Tuning a minibinder against a GIY-YIG nuclease family protein

The target was a GIY-YIG nuclease family protein from Pseudomonadota, possibly a single domain of it. The site was a mostly helical surface toward its C-terminus, with hydrophobic side chains flanked by charged and polar ones.

Target sequence: MVFLTSNDLIEDDTYNEDYEDYEDYEDYEDSVGKVYILKTGTFTSSGDEILKIGRTTQDIEKRINQLYTTGVPFQFEVYKVFEVNEHIELESALHKLLSKYRLNKSREFFTSKVLPHIEGIIDIHKNIQNSQ

Starting design, a 94-residue minibinder: SEEEEEDEEREELVEKLYDKLLEVILKYQELEKAAASSDESDEEIEELEEEIEEMMNELSAEANEALEKYEGDEDARVVYTVLTRLIIAFYRRR

Structure prediction before any mutation:
Amino acid sequence: MVFLTSNDLIEDDTYNEDYEDYEDYEDYEDSVGKVYILKTGTFTSSGDEILKIGRTTQDIEKRINQLYTTGVPFQFEVYKVFEVNEHIELESALHKLLSKYRLNKSREFFTSKVLPHIEGIIDIHKNIQNSQ
Amino acid sequence: SEEEEEDEEREELVEKLYDKLLEVILKYQELEKAAASSDESDEEIEELEEEIEEMMNELSAEANEALEKYEGDEDARVVYTVLTRLIIAFYRRR
Repeated sequence: MVFLTSNDLIEDDTYNEDYEDYEDYEDYEDSVGKVYILKTGTFTSSGDEILKIGRTTQDIEKRINQLYTTGVPFQFEVYKVFEVNEHIELESALHKLLSKYRLNKSREFFTSKVLPHIEGIIDIHKNIQNSQ
Repeated sequence: SEEEEEDEEREELVEKLYDKLLEVILKYQELEKAAASSDESDEEIEELEEEIEEMMNELSAEANEALEKYEGDEDARVVYTVLTRLIIAFYRRR
């Protein structure tokens, strides 16, 4: 029988990052992960669907369940998932390049107007990975 | 305040760079579609290539200028990084 310590908590499954200091010039880690686009089921007043652009190393269904918290009216649905190297760098580039479509600078939600640009950015990212 | 005004100026410059980069990427996708089509002439492909090269050169100069003006700016660095990847992809497709 395996003992669990009193501090044996699975915190990374429930953690939502609200405050982080990003002023560091940290080395990019070469990690395989996912960049995903999720449909929120909500829309702007002009009728554009609101999308979430995020990253995870987890199974996408597990990530979606974690995102279904109080205050989220609908469980998110997968639009597309891209498995890539340097997924942290790619997500950051997507968030920055598409910032004019971002609904709120502190949140990772965008109007569906991002969709024409996403694959082009990802394809460029992947071309460098494949040429190594 | 002056600090707030400088932040707004930087953000406007970075947004301009982002828009130009998105335009170059869209043009590159247009080139890929034209190159994959057997109906496009060599002259049409060459015109697209020249247009993309001009756009990349102009954007590279603007991104470098932004990096010098706002030393170590992370947002301008992202433009340069993605543009460098695009330049490599563009010349490797030949």

The binder met the site with helices 1 and 3. These covered the target's Leu97, Leu98, His117, Gly120, Ile124 and Ile128, and formed salt bridges with its Glu89, Lys96, Lys100 and Lys105. Every structure and binding effect described here, however believable, was computed rather than measured. All mutations were in the binder, and each mutant was built from and compared with the best design so far, called the baseline.

The first mutant, p.Leu22Ile in helix 1, scored far below the baseline. Leucine had packed against the target's Leu98 and His117, while isoleucine kept His117 and traded Leu98 for Ile121. The two are isomers, so the likely problem was shape: branching next to the backbone put the bulk in a different place.

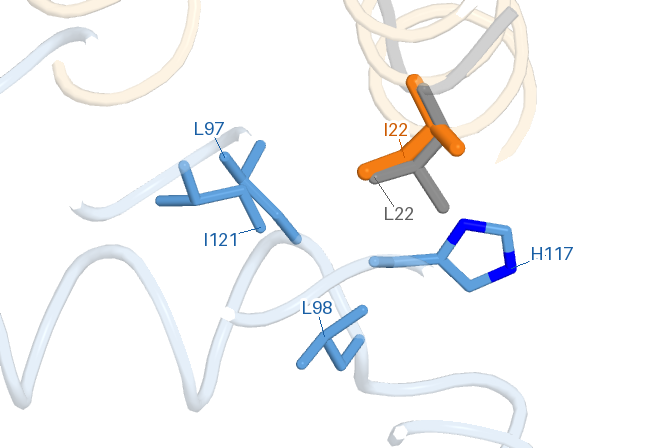
Binder p.Leu22Ile near target Leu97, Leu98, His117 and Ile121, with the old side chain in gray, the new one in orange and target residues in blue. Here and below, any dashes link polar atoms that lie close in one sampled model; the discussion ignores those that don't recur across predictions.

With p.Gln29Met, farther along helix 1, predicted affinity rose. Glutamine had rested on the target's Gly120, and methionine added Glu119. Glycine leaves a stretch of helix surface exposed, which a flexible nonpolar chain could plausibly cover without the cost of stripping water from an amide. This mutant became the baseline.

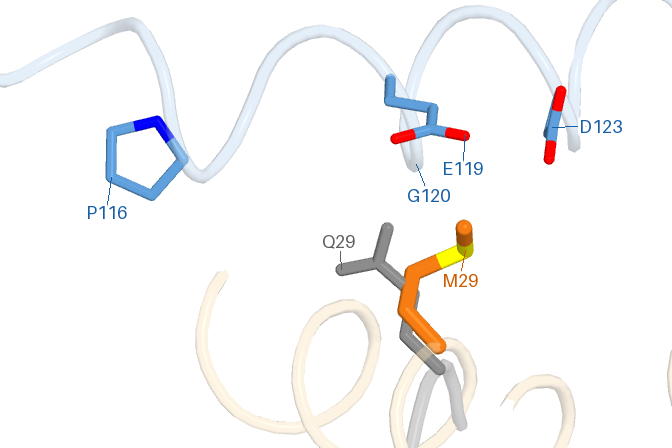
Binder p.Gln29Met beside target Pro116, Glu119, Gly120 and Asp123.

In helix 3, p.Arg85Thr was predicted to bind far worse. Arginine had formed salt bridges with the target's Glu86 and Glu89, hydrogen-bonded to His125 and leaned on Ile128. The mutant could not be placed reliably on the target, presumably because threonine had neither the reach nor the charge for that job.

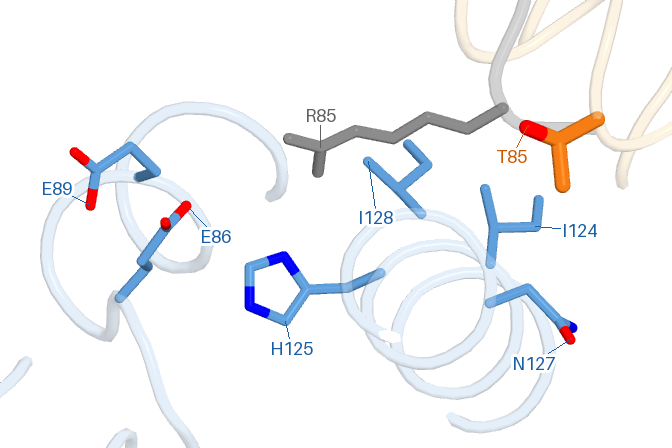
Binder p.Arg85Thr with target Glu86, Glu89, Ile124, His125, Asn127 and Ile128.

The combination of p.Glu15Gln and p.Arg85Lys scored above the baseline. In helix 1, Glu15 had only grazed the target's Lys100, whereas glutamine packed against it. Lysine gave up the bridge to the target's Glu86 but kept Glu89, His125 and Ile128, so it preserved most of arginine's role. The binder's Ala89 also came into contact with the target's Asn127. Neither mutation could be credited alone, and both were carried forward.

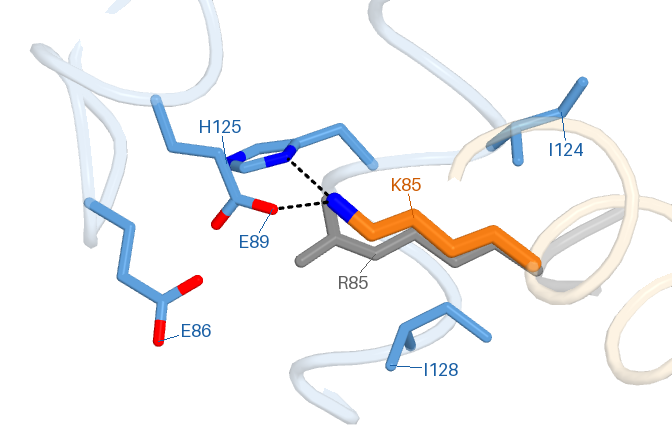
Binder p.Arg85Lys with target Glu86, Glu89, Ile124, His125 and Ile128.

For p.Ile88Val in helix 3, predicted affinity was essentially unchanged. Both side chains touched the target's Ile128, suggesting that isoleucine's extra carbon contributed little. The baseline kept Ile88.

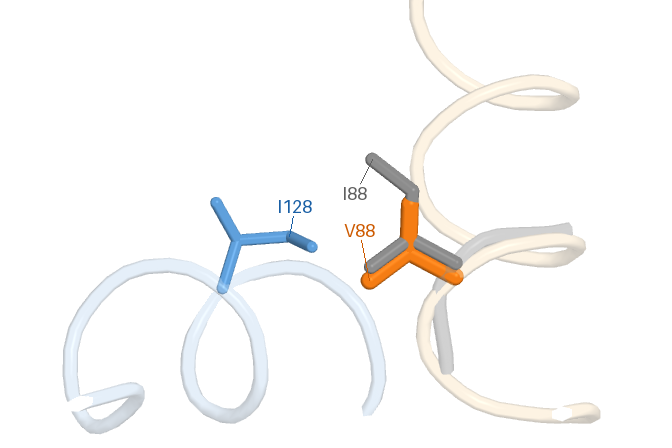
Binder p.Ile88Val next to target Ile128.

Two neighboring mutations in helix 1, p.Tyr28Trp and p.Met29Leu, were predicted to diminish binding sharply. Tryptophan lay on the target's Ile124, as tyrosine had, while leucine kept Gly120 and exchanged Glu119 for Ile124. The binder shifted, and its Arg92 gained a hydrogen bond to the backbone of the target's Ser131. However, binder Gln15 lost its packing on target Lys100, Asp19 lost its salt bridge to the same lysine, and Leu22 left target Leu98. A larger ring, a branched chain or both may have levered the helix out of place.

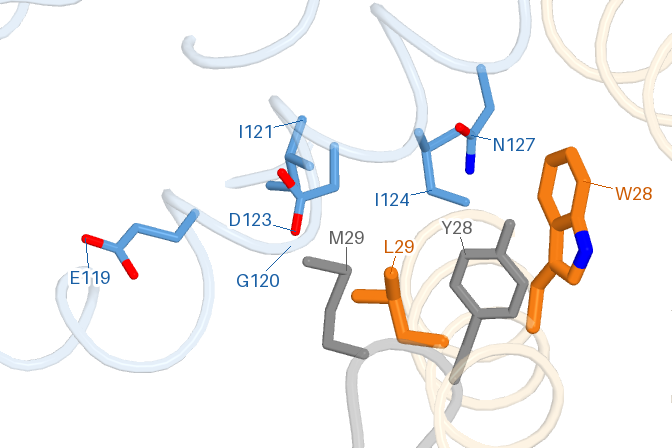
Binder p.Met29Leu and p.Tyr28Trp with target Glu119, Gly120, Ile121, Asp123, Ile124 and Asn127.

The mutant carrying p.Leu26Phe and p.Asp75Asn was far inferior by the score. In helix 1, Leu26 had packed on the target's His117, but phenylalanine found no lasting contact. In helix 3, neutralizing Asp75 reduced its salt bridge with the target's Lys96 to a hydrogen bond. Either loss could have been the costly one.

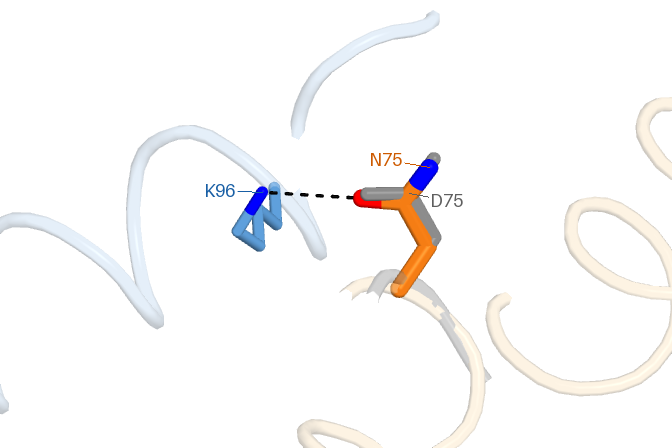
Binder p.Asp75Asn facing target Lys96.

Pairing p.Leu21Gly with p.Glu74Asp made predicted affinity fall steeply. Glycine removed a helix 1 contact with the target's Leu97, and the binder's Val78 lost that leucine too, although its Leu22 picked it up. Position 74, in helix 3, only brushed the target's Lys96 with either acid. Glycine was therefore the likelier cause, since it leaves a gap and tends to destabilize helices, but it was not tested alone.

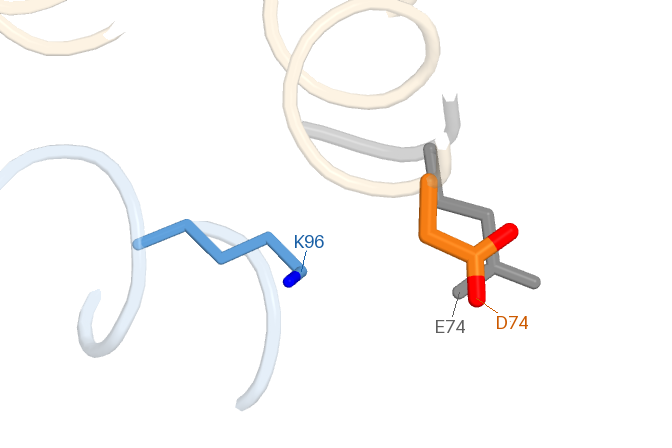
Binder p.Glu74Asp near target Lys96.

Back at position 22, p.Leu22Met scored far below the baseline. Where leucine had fitted against the target's Leu98 and His117, methionine gave no trustworthy model of the complex. Together with the isoleucine result, this suggested that the spot needed leucine's particular shape as well as a hydrophobic side chain.

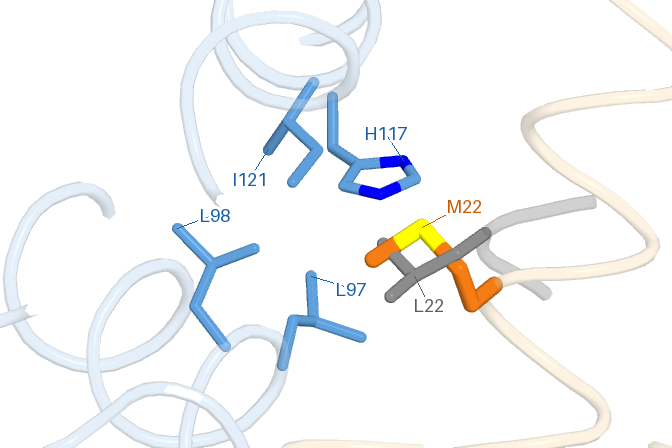
Binder p.Leu22Met with target Leu97, Leu98, His117 and Ile121.

The double mutant p.Ile25Gln with p.Leu86Arg was predicted to bind much worse. Ile25 in helix 1 had covered the target's Gly120 and Ile124, and Leu86 in helix 3 had met that same isoleucine. No dependable binding arrangement emerged. Pushing an amide and a charge into this nonpolar area was probably expensive, though their separate effects were unknown.

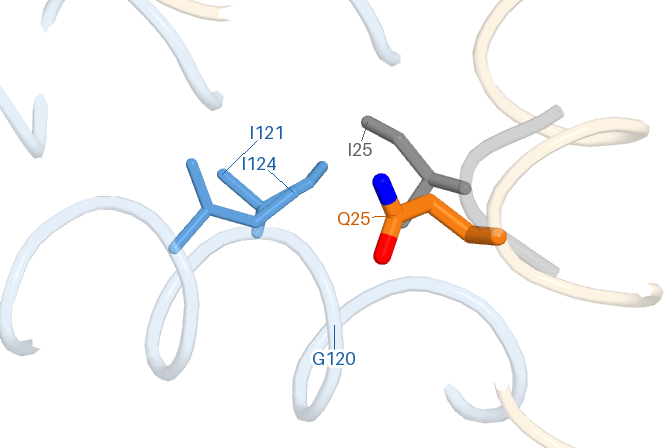
Binder p.Ile25Gln, laid onto the earlier design's pose, with target Gly120, Ile121 and Ile124.

Combining p.Tyr18Ile with p.Arg92Asn scored about level with the baseline. In helix 1, isoleucine kept tyrosine's contact with the target's Leu97 but not with Lys96. In helix 3, Arg92 had been hydrogen-bonding to the backbone of the target's Asn127, whereas asparagine just skimmed Ser131. The binder's Met29 also let go of target Glu119. These contacts may have been dispensable, or their loss offset in some unseen way. Neither mutation was kept.

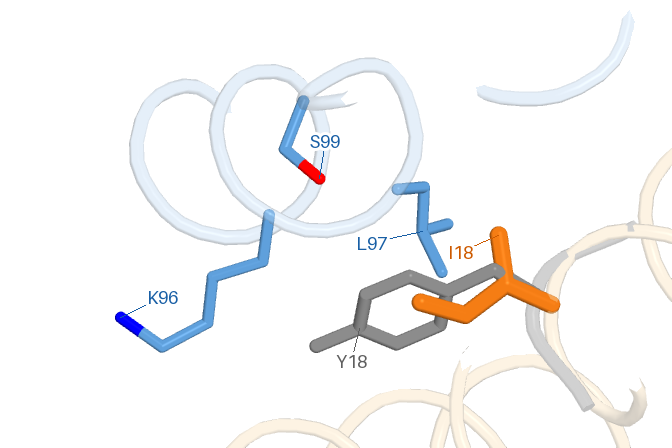
Binder p.Tyr18Ile beside target Lys96, Leu97 and Ser99.

The helix 3 mutation p.Val82Ala was predicted to diminish binding greatly. Valine had packed on the target's Leu97, and with alanine the binder had no convincing position on the target. Removing two methyl groups probably left a hole in the hydrophobic center of the interface.

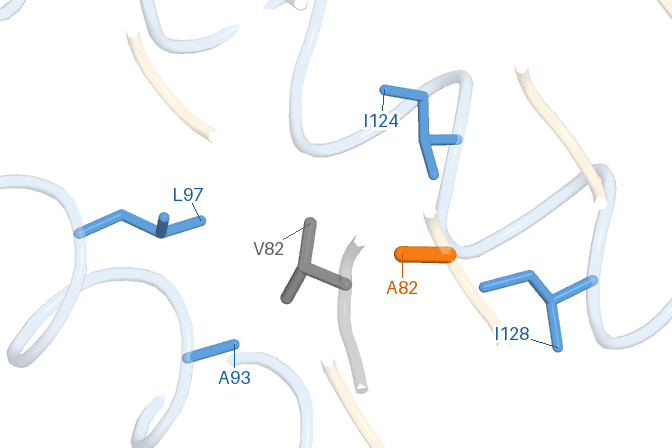
Binder p.Val82Ala among target Ala93, Leu97, Ile124 and Ile128.

Predicted affinity fell a long way with p.Lys85Val. Lysine had bridged to the target's Glu89, hydrogen-bonded to His125 and packed on Ile128, while the valine mutant could not be docked with any certainty. Valine, like threonine, is short, uncharged and beta-branched, which supported the idea that this position needed a long, positive side chain.

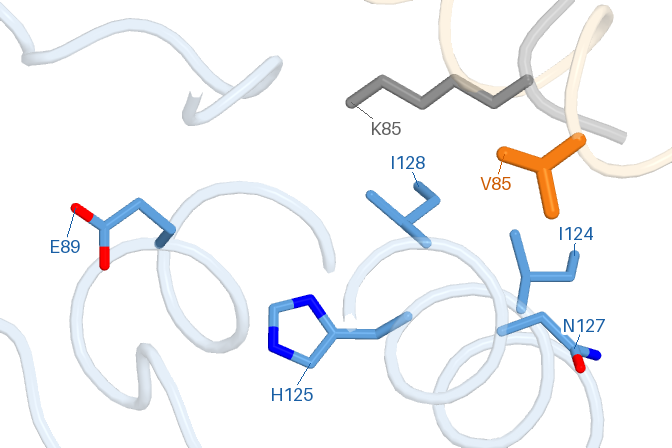
Binder p.Lys85Val with target Glu89, Ile124, His125, Asn127 and Ile128.

Together, p.Ala76Leu and p.Ala89Leu, both in helix 3, were predicted to boost binding. Position 76 had no persistent target contact before or after. The binder's Ala89 had touched only the target's Asn127, whereas leucine also reached Ile124 and Ile128. Nearby, binder Lys85 gained packing on target Ile124 and lost its hydrogen bond to His125. Fuller coverage of the isoleucines was the natural explanation, although an effect of Leu76 on the binder's fold could not be excluded. Both mutations joined the baseline.

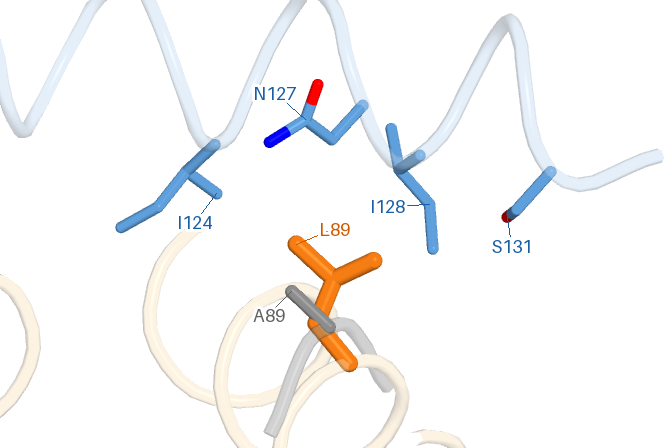
Binder p.Ala89Leu with target Ile124, Asn127, Ile128 and Ser131.

Next came p.Lys85Ala with p.Leu89Asp, which was greatly inferior by the score. Alanine retained the target's Ile128 but lost Ile124 and the salt bridge to Glu89. Aspartate touched and hydrogen-bonded to the target's Asn127 but abandoned both isoleucines. Elsewhere, binder Leu26 and Val82 gained target Pro116 and Ile124, respectively, while binder Leu21, Val78 and Ile88 lost target Leu97, Lys96 and Ile128. The new contacts apparently could not make up for the missing charge pair and hydrophobic cover.

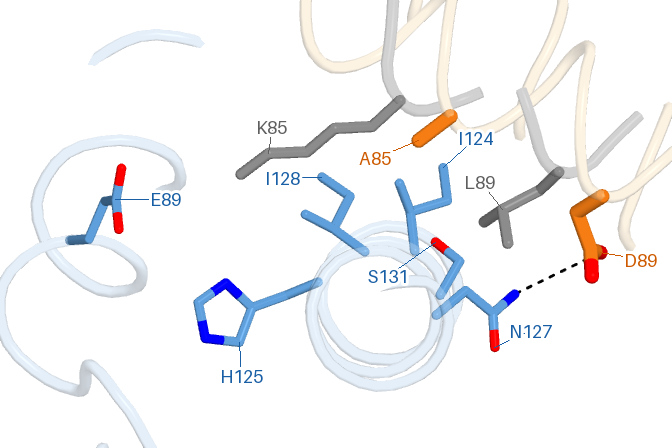
Binder p.Lys85Ala and p.Leu89Asp with target Glu89, Ile124, His125, Asn127, Ile128 and Ser131.

A mutant with p.Ile25Met and p.Arg92Ile scored far below the baseline. Methionine stayed on the target's Ile124 but moved from Gly120 to Ile121. Isoleucine at 92 lost arginine's hydrogen bond and packing with the target's Ser131, and binder Lys85 and Ile88 slipped off target Ile124 and Ile128, respectively. Since Arg92 had earlier been replaced without an overall penalty, Met25 was a reasonable suspect, but the pairing left this unresolved.

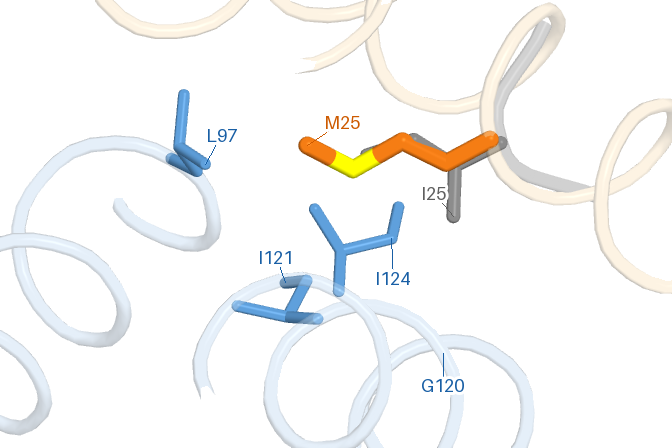
Binder p.Ile25Met with target Leu97, Gly120, Ile121 and Ile124.

With p.Leu86Trp, the binder was predicted to bind far worse. Tryptophan still touched the target's Ile124, as leucine had, but binder Lys85 lost that residue and binder Ile88 lost target Ile128. The large ring probably acted as a wedge, holding the neighboring part of helix 3 away from the surface.

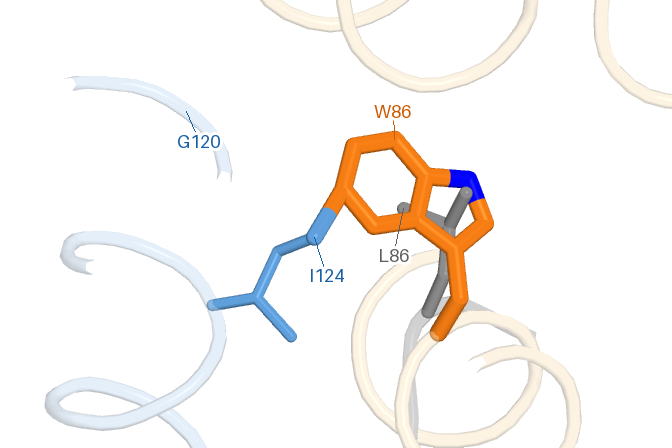
Binder p.Leu86Trp near target Gly120 and Ile124.

The best design overall carried p.Glu15Gln, p.Gln29Met, p.Ala76Leu, p.Arg85Lys and p.Ala89Leu. It scored far above the starting design, and its interface was modelled with confidence.

Final sequence: SEEEEEDEEREELVQKLYDKLLEVILKYMELEKAAASSDESDEEIEELEEEIEEMMNELSAEANEALEKYEGDEDLRVVYTVLTKLIILFYRRR

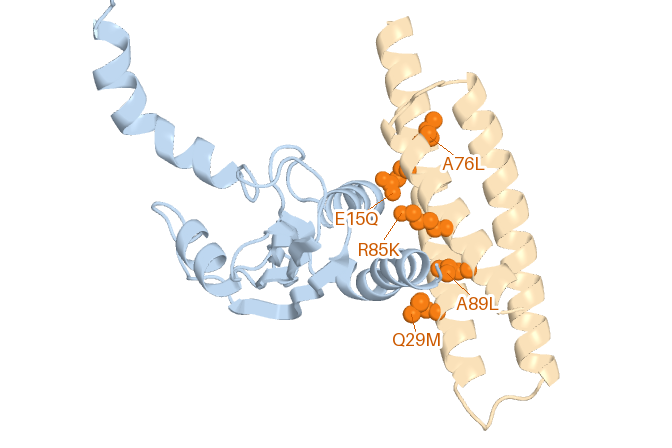
The whole final complex, with the target in pale blue, the binder in pale orange and side chains that differ from the start as orange spheres.

For this target, the predictions favored a closely fitted hydrophobic center. That meant binder Leu21, Val78 and Val82 on target Leu97, binder Leu22 and Leu26 around target His117, and binder Ile25 and Leu86 on target Ile124. The evidence was clearest for Leu22, Val82 and Leu86, where single mutations carried large predicted penalties. At the margins, the predictions favored methionine at 29 over the target's Glu119 and Gly120 and, as part of a pair, leucine at 89 against its Ile124 and Ile128. Binder position 88 accepted isoleucine or valine, and positions 18 and 92 tolerated a joint change.

Around that center, the models favored a long, positive side chain at binder position 85, facing the target's Glu89. The best design also kept its Asp19 and Asp75 paired with the target's Lys100 and Lys96, with its Gln15 resting on Lys100. The changes to avoid, on these predictions, were short, uncharged residues at 85, polar or charged groups against the target's Ile124 and Ile128, and swaps that shrank, enlarged or reshaped the central side chains, even when they stayed hydrophobic.